# Binder design against an SRPBCC domain-containing protein from Brevibacterium

Target sequence: MPLNSLQATNSLLRLEWTVAVPPTRTWGLLTEETYLKQWLGKLEQGTVSPEGSFDVDHGDGYKCSSSVLGFATGRTLRYTWKFPDEPTTEVSWELSPVSEGTKLKLDHSGLSDLIDSYRDGWPVHLTYLEAAALGTPLPSTMFWNLHSTFARLSPEK

Starting binder: MRKVKIRRIGDDEFEIEIEDVSNFQVITILPMSEDIYVFIVRDLDTGEVLQLVYYDDGTIEVEELQ

Predicted structure:
């Protein structure tokens, strides 16, 4: 199963996902503009690079601004996460090789009241990432339909 | 509405049959609970994407995503 675990406690969301491609390919999905637009959003400014900063448009000008805090190619990526109407939070990715491809760990910390919203949203983004990894990206228009389904079926409504 | 059959054959094993789709890829299976699973499936011949919700009581919800 791609989604291995999801825990949402004490302002920390922790998710583990098995991605069907090796860590070098998974790193590209997390860092390269051509792949980011397939699962997260359009890279509008900057690059996902050491000590860099970048903006990702999640649709209609709703931009997330990030500063890179940690960057170890193919292993770890850490950056800030700031939408206009949210506090600054922190996203951390960790990659390790497994026989099926890559074990991808996501930590999103500092969420406070936002934890339920991101609990429903991250699995949708990672579904898109998996489709991109398989070479058959999903159209961006499906995002909110999937999000609505996951929110409806969440066990902790 | 497209007919879909899903049968649970093990703890994390399912058989899936989709009317008029002979060649499809399961993009992901999301266990929402012990009793509810979401399948995202692509028809490899047409590119159509289906969201399937499986309930252990045998109920299946089918939605074509666009």
């Amino acid at each position: 199963m791609p989604l291995n675990s999801l825990q949402a406690t004490n302002s920390l969301l922790r998710l583990e996902w098995t991605v069907a491609v090796p860590p070098t390919r998974t790193w590209g999905l997390l860092t390269e503009e051509t792949y980011l637009k397939q699962w997260l959003g359009k890279l509008e400014q900057g690059t996902v690079s050491p000590e860099g900063s970048f903006d990702v448009d999640h649709g209609d000008g709703y931009k997330c601004s990030s500063s890179v805090l940690g960057f170890a190619t193919g292993r770890t990526l850490r950056y800030t996460w700031k939408f206009p109407d949210e506090p600054t939070t922190e996203v951390s990715w960790e990659l390790s090789p497994v026989s099926e491809g890559t074990k991808l760990k996501l930590d999103h910390s500092g969420l406070s009241d936002l934890i339920d919203s991101y609990r429903d949203g991250w699995p949708v983004h990672l579904t898109y990432l998996e489709a991109a990894a398989l070479g058959t990206p999903l159209p961006s228009t499906m995002f909110w339909n999937l999000h609505s389904t996951f929110a409806r079926l969440s066990p902790e409504k | 509405m497209r007919k879909v059959k899903i049968r649970r054959i093990g703890d994390d094993e399912f058989e899936i049959e989709i009317e008029d789709v002979s060649n499809f890829q399961v993009i992901t299976i999301l266990p929402m609970s012990e009793d509810i699973y979401v399948f995202i499936v692509r028809d490899l011949d047409t590119g159509e994407v289906l969201q399937l919700v499986y309930y252990d009581d045998g109920t299946i919800e089918v939605e074509e995503l666009q």

All structures and binding outcomes here are computed predictions, with no affinity measurements behind them.

1. The starting binder is the first template, the best design so far on which each candidate is built. What does V53L+E63Y do in its strands 5 and 6?

Prediction: Binding is weaker. Val53 rests against the target's Leu153, and the longer leucine also reaches Thr149. At binder position 63, a glancing contact with the target's Asn145 becomes an equally faint one with Arg152. These contacts do not explain the decline, and either substitution could be responsible.

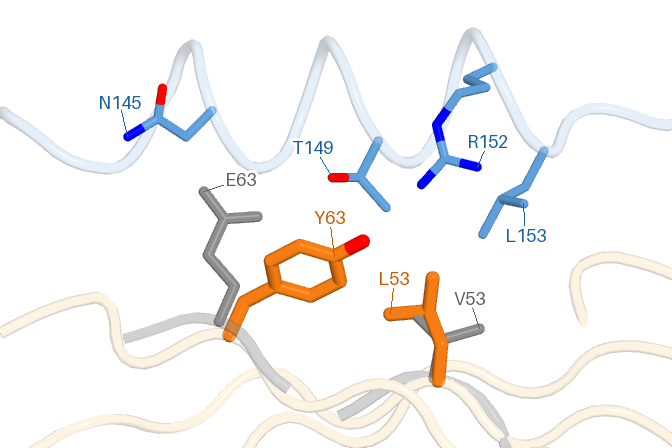
V53L+E63Y beside the target's Asn145, Thr149, Arg152 and Leu153, with old side chains gray, new ones orange and target residues blue. Here and below, any dashes link polar atoms that lie close in one sampled model; only those that persist from model to model count as bonds in the text.

2. How does the template respond to V53A+Q66S, in strand 5 and at the C-terminus?

Prediction: The candidate binds more weakly. Ala53 hardly reaches the target's Leu153, and Ser66 lacks the backbone hydrogen bond that Gln66 makes to the target's Thr141. The binder's Val38 and Ile40 also lose contact with Phe150 and Thr127, respectively. Looser packing is a plausible cause, though the two substitutions cannot be separated.

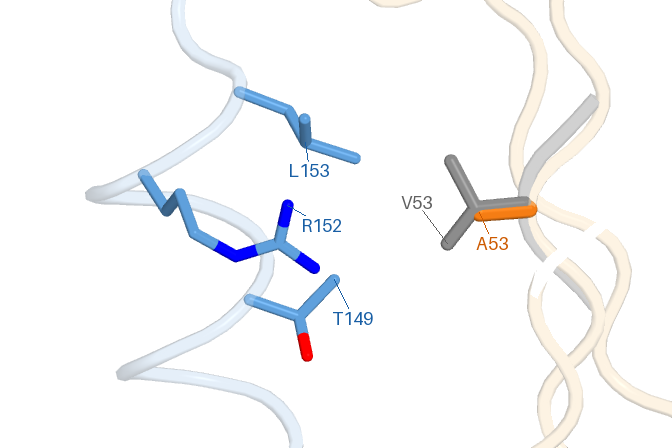
V53A near the target's Thr149, Arg152 and Leu153.

3. What follows from I27W in binder strand 3?

Prediction: Weaker binding. Ile27 lies against Ala131 in a target helix. Tryptophan instead meets the loop residues Thr136 and Leu138, hydrogen bonding to Thr136. Meanwhile the binder's Arg42 loses its bond to that threonine's backbone, Leu30 leaves the target's Leu3, and Ile40 leaves Thr127. The large ring seems to gain its contacts at the expense of the surrounding fit.

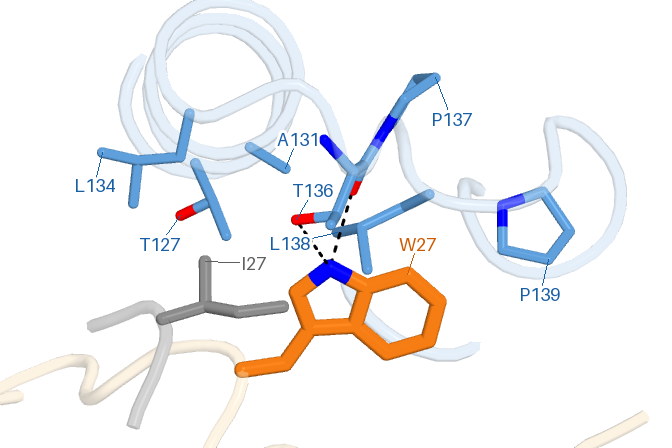
I27W with the target's Ala131, Thr136 and Leu138.

4. What is the effect of V38S in binder strand 4?

Prediction: Binding weakens. Valine packs against the target's Phe150, which serine only grazes. The binder's Gln51 gains contact with the target's Leu146, but Gln66 loses its bond to Thr141. A small polar side chain is probably a poor substitute for valine's methyl groups beside an aromatic ring.

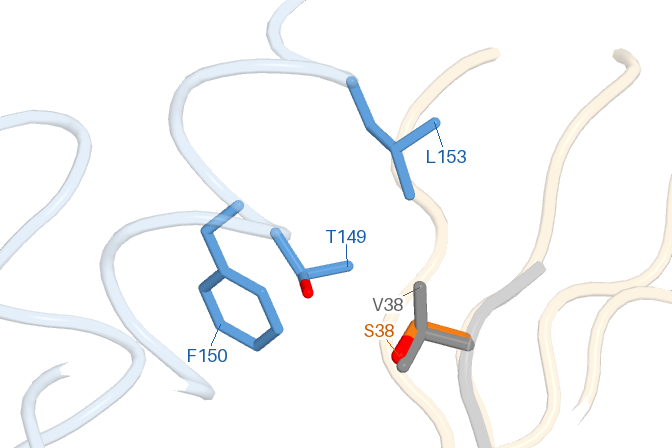
V38S beside the target's Thr149, Phe150 and Leu153.

5. How does I40S, also in strand 4, compare with the template?

Prediction: It binds much more weakly. Ile40 spans the target's helical residues Thr127 and Leu146, whereas serine only brushes these and Met142. The binder's Leu65 also loses Leu146, and Gln66 its bond to Thr141. New contacts from the binder's Thr28 and Gln51 do not compensate. Isoleucine likely fills a central hydrophobic space that serine leaves partly empty.

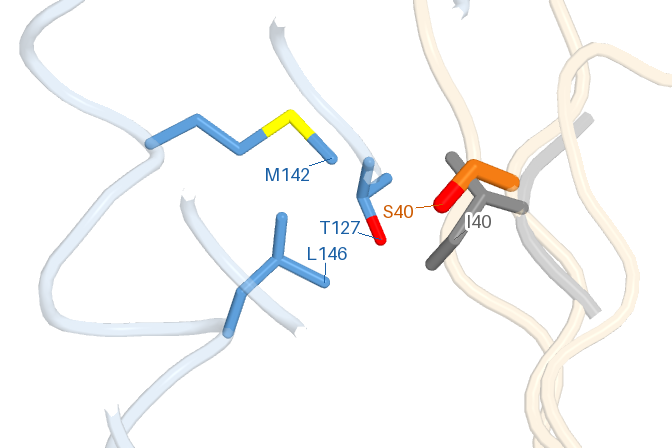
I40S among the target's Thr127, Met142 and Leu146.

6. What happens with L30M+V49P, in binder strands 3 and 5?

Prediction: Binding is about the same, so the template stays. Met30 keeps leucine's contacts with the target's Leu3, Trp17 and Phe150 and adds Pro123. Pro49 keeps valine's contact with the target's Met142 but trades Leu138 for Pro139. Both sites remain nonpolar, which may explain the tolerance, although a gain at one could mask a loss at the other.

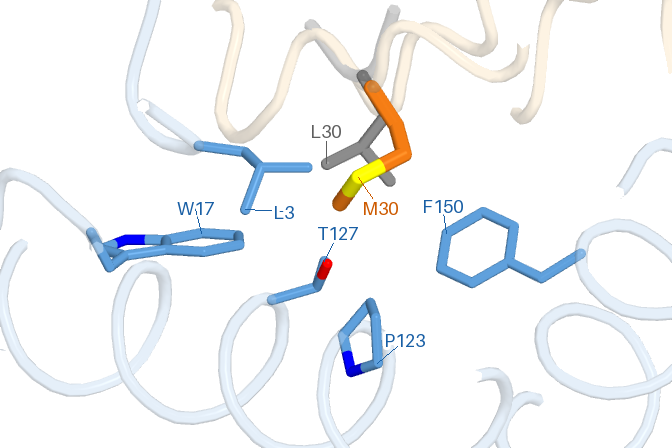
L30M with the target's Leu3, Trp17, Pro123 and Phe150.

7. Where does I27R+R42E, in strands 3 and 4, leave the binder?

Prediction: It ends up with weaker binding. Arg27 gives up the target's Ala131 and hydrogen bonds to Thr136, a role previously played by Arg42, while Glu42 makes no lasting contact. The binder's Ile40 and Val49 lose Thr127 and Leu138, respectively. Moving the arginine preserves bonding to the target loop but apparently costs nonpolar packing.

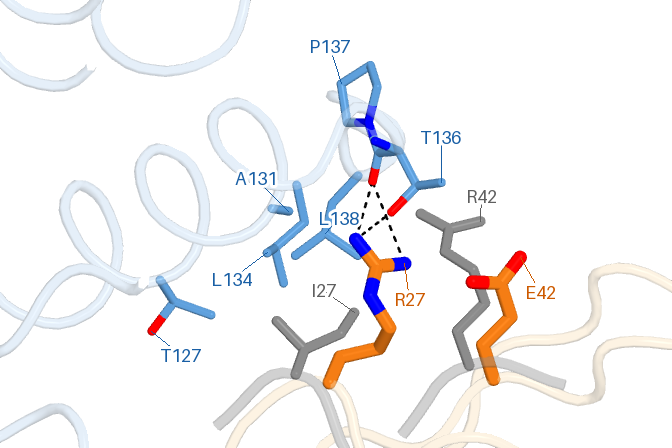
I27R+R42E near the target's Ala131, Thr136 and Leu138.

8. What comes of Y37R+E61D, in binder strands 4 and 6?

Prediction: Binding is weaker here. Tyr37 packs against the target's Met1 and Glu61 forms a salt bridge with its Arg152, but neither replacement holds a target contact. Aspartate keeps the charge yet may be too short to reach. A new bond from the binder's Gln25 to Thr136 comes with the loss of Gln66's bond to Thr141. Either substitution could account for the decline.

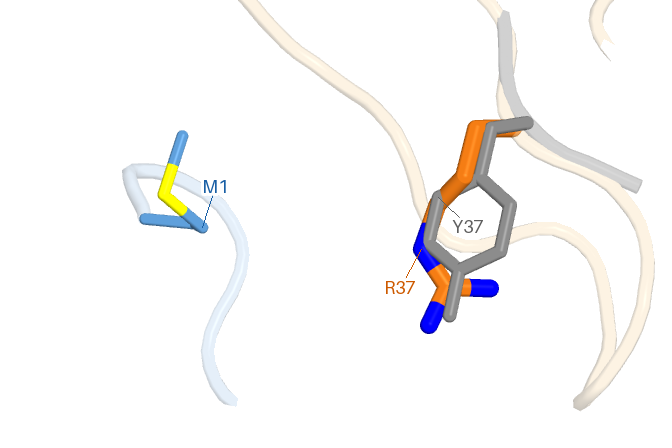
Y37R beside the target's Met1.

9. How does I27R fare on its own?

Prediction: Binding is weaker than the template's. Arg27 leaves the target's Ala131 to touch Leu134 and hydrogen bond to Thr136. Despite some new packing elsewhere, the binder's Thr28 and Ile40 both lose Thr127, and Leu30 loses Leu3. As with tryptophan, a bond to Thr136 does not seem to replace the fit of compact isoleucine.

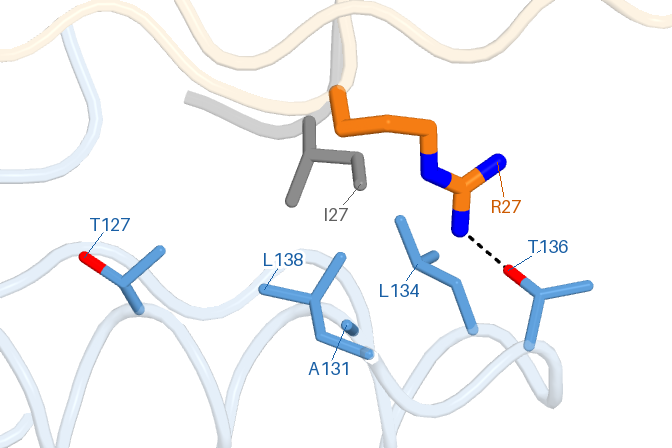
I27R with the target's Ala131, Leu134 and Thr136.

10. What does M32F+R42F do in binder strands 3 and 4?

Prediction: Binding is stronger, and this candidate becomes the template. Phe32 meets the same target residues as methionine, Phe150 and Leu153, while the binder's Val38 loses its Phe150 contact. Phe42 still packs against the target's Thr136 but cannot make arginine's hydrogen bond. A rigid ring at position 32 may suit its hydrophobic partners better, though this pair alone cannot assign the credit.

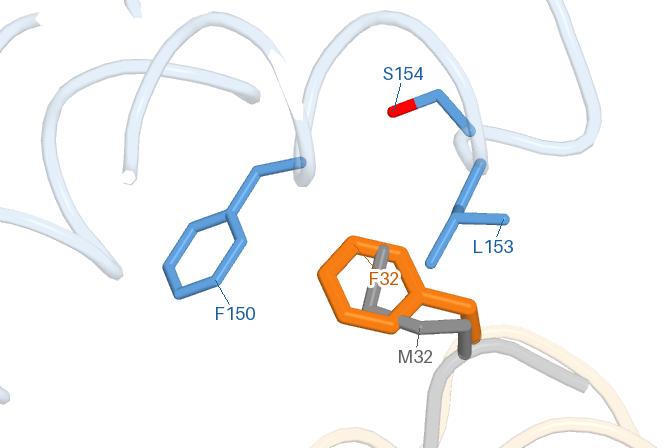
M32F beside the target's Phe150, Leu153 and Ser154.

11. What is the result of D12L+F14Y, in a binder loop and the adjoining strand 2?

Prediction: Much weaker binding. Asp12 packs against the target's Met1 and Phe14 just touches it, while neither replacement keeps a steady contact. The binder's Tyr55 gains a hydrogen bond to the target's Arg152. Such modest contact changes do little to explain so large a drop.

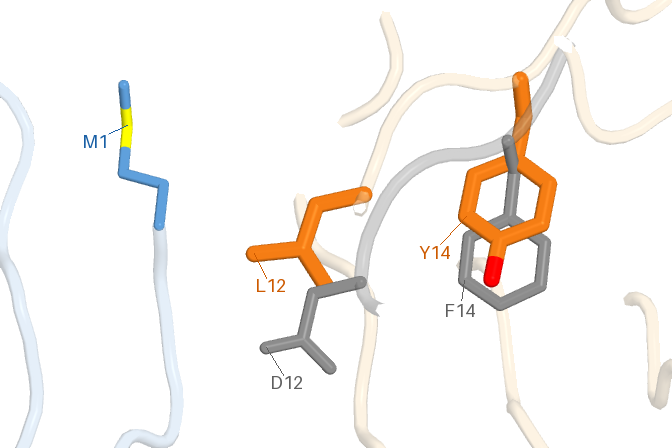
D12L+F14Y near the target's Met1.

12. How does F42M+V49I, in strands 4 and 5, affect the binder?

Prediction: It weakens binding. Both positions keep their target partners, Thr136 for position 42 and Leu138 and Met142 for position 49. The losses fall in binder strand 3, where Gln25 leaves Leu134, Ile27 leaves Glu130 and Thr28 leaves Trp17. The altered shapes may shift how the sheet sits, but neither substitution is isolated.

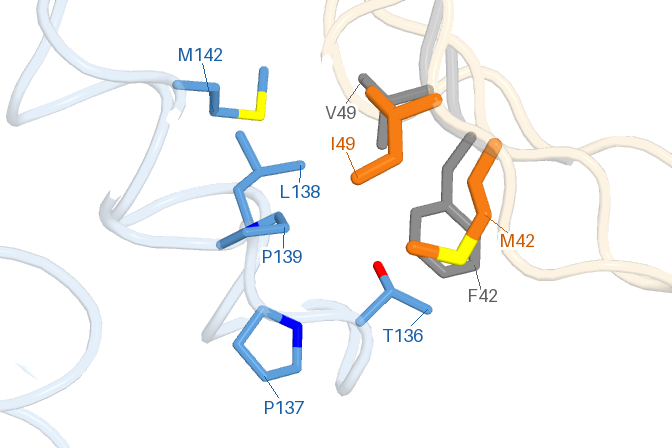
F42M+V49I with the target's Thr136, Leu138 and Met142.

13. What does F14L do by itself in binder strand 2?

Prediction: The candidate binds far more weakly. Phenylalanine's faint contact with the target's Met1 disappears, and the binder's Asp12 and Ile40 lose Met1 and Thr127, respectively. Tyr55 again gains its bond to Arg152. Since both candidates that replace Phe14 fall sharply, this ring may support the binder's own fold or position its contacting residues.

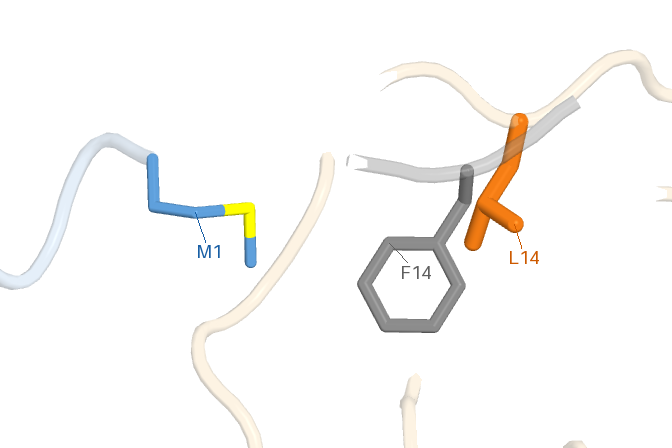
F14L near the target's Met1.

14. What is the outcome of Q51K in binder strand 5?

Prediction: Stronger binding makes this the new template. Gln51 packs against and hydrogen bonds to the target's Thr149. Lysine does both, and adds a hydrogen bond to Asn145 and packing against Leu146. Its long hydrocarbon stem and terminal amine appear well matched to this partly polar helix face, even though the binder's Pro31 loses Met1 and Ile40 loses Leu146.

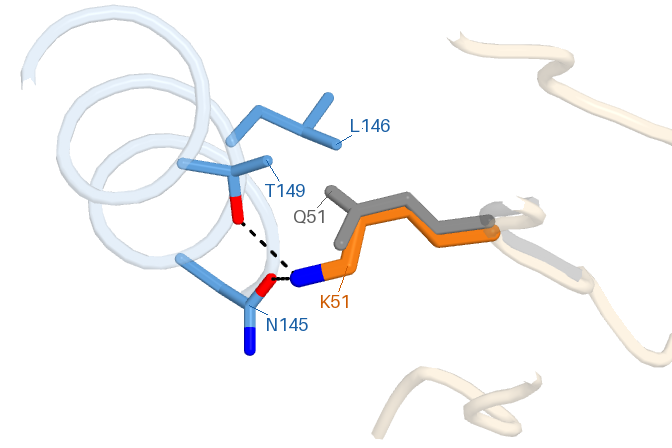
Q51K with the target's Asn145, Leu146 and Thr149.

15. What happens when F42R restores the original residue in binder strand 4?

Prediction: Binding is essentially unchanged, and the template keeps Phe42. Arginine packs against the target's Thr136 as phenylalanine does and adds hydrogen bonds to it, while the binder's Pro31 regains Met1. Those bonds bring no net benefit, perhaps because water competes for them. The tie suggests that M32F supplied the gain in candidate 10.

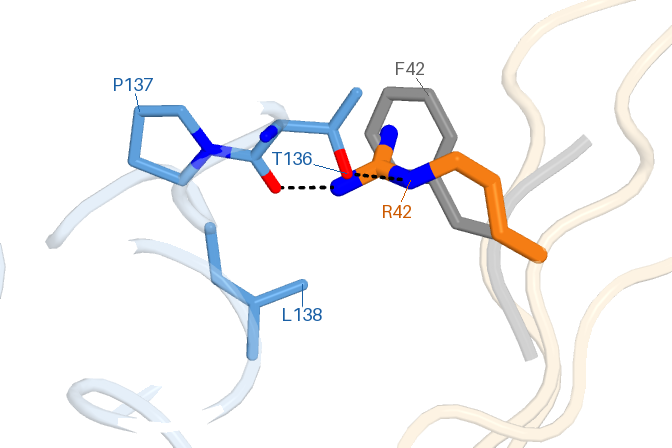
F42R beside the target's Thr136, Pro137 and Leu138.

16. How does Y55F in binder strand 5 compare?

Prediction: There is no appreciable change in binding, and Tyr55 stays. Tyrosine only skims the target's Arg152 and Leu153 in this template, and phenylalanine makes no steady contact. The hydroxyl group seems to contribute little here.

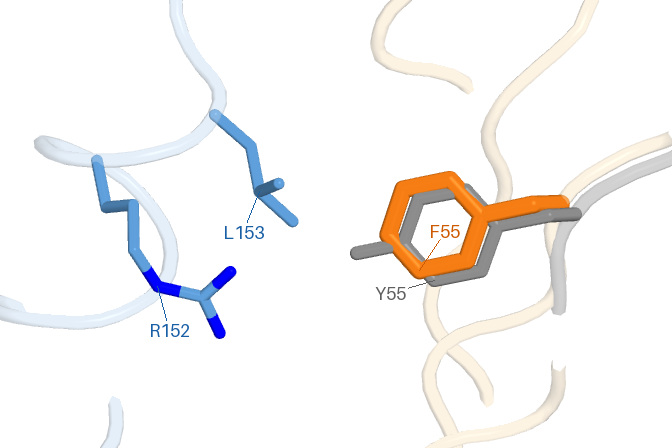
Y55F near the target's Arg152 and Leu153.

17. What follows from D20G+T28A, in a binder loop and strand 3?

Prediction: Binding strengthens, and both substitutions are kept. Position 20 has no steady target contact before or after, and Ala28 retains threonine's packing against the target's Trp17 and Thr127. Next door, the binder's Ile29 gains backbone-to-backbone hydrogen bonds with the target's Met1 and Leu3 and packs against Pro2. The smaller alanine may let the target's N-terminus pair with the strand, although a contribution from Gly20 cannot be excluded.

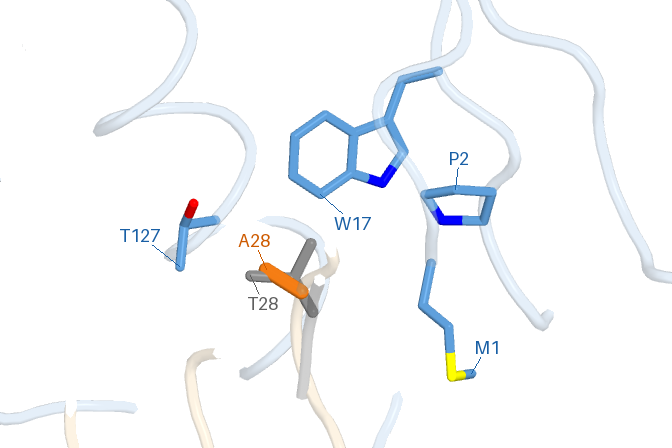
T28A with the target's Met1, Pro2, Trp17 and Thr127.

The best design overall carries D20G+T28A+M32F+R42F+Q51K. Its predicted binding is much stronger than the starting binder's, and its interface is modelled with confidence.

Final binder: MRKVKIRRIGDDEFEIEIEGVSNFQVIAILPFSEDIYVFIVFDLDTGEVLKLVYYDDGTIEVEELQ

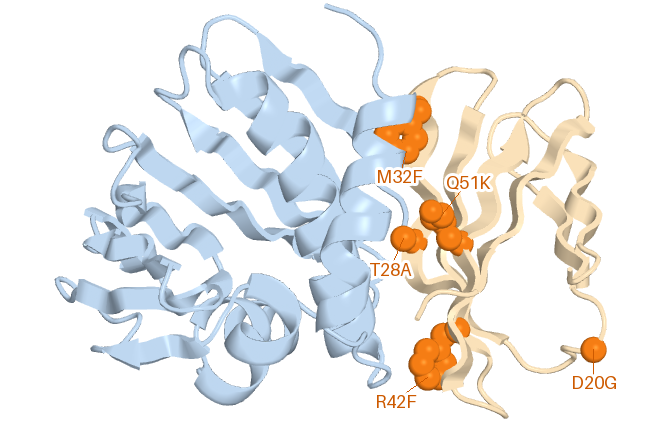
The final complex, with the target pale blue, the binder pale orange and side chains that differ from the start as orange spheres.

The predictions favor a binder sheet that lays nonpolar side chains across the target's helices. That means Ile40 against the target's Thr127 and Leu146, Val38 against Phe150, Phe32 against Phe150 and Leu153, and compact Ile27 against Ala131. Binder position 30 appears to accept leucine or methionine near the target's Leu3 and Trp17. The best model also has a small residue at 28 and pairs the Ile29 backbone with the target's N-terminus.

Among polar contacts, the predictions favor Lys51 reaching the target's Asn145 and Thr149, and the best model retains Glu61's salt bridge to Arg152. Binder position 42 does equally well with phenylalanine or arginine beside Thr136. They disfavor serine at 38 or 40, tryptophan or arginine at 27, and replacing Phe14, even though it has so little contact with the target.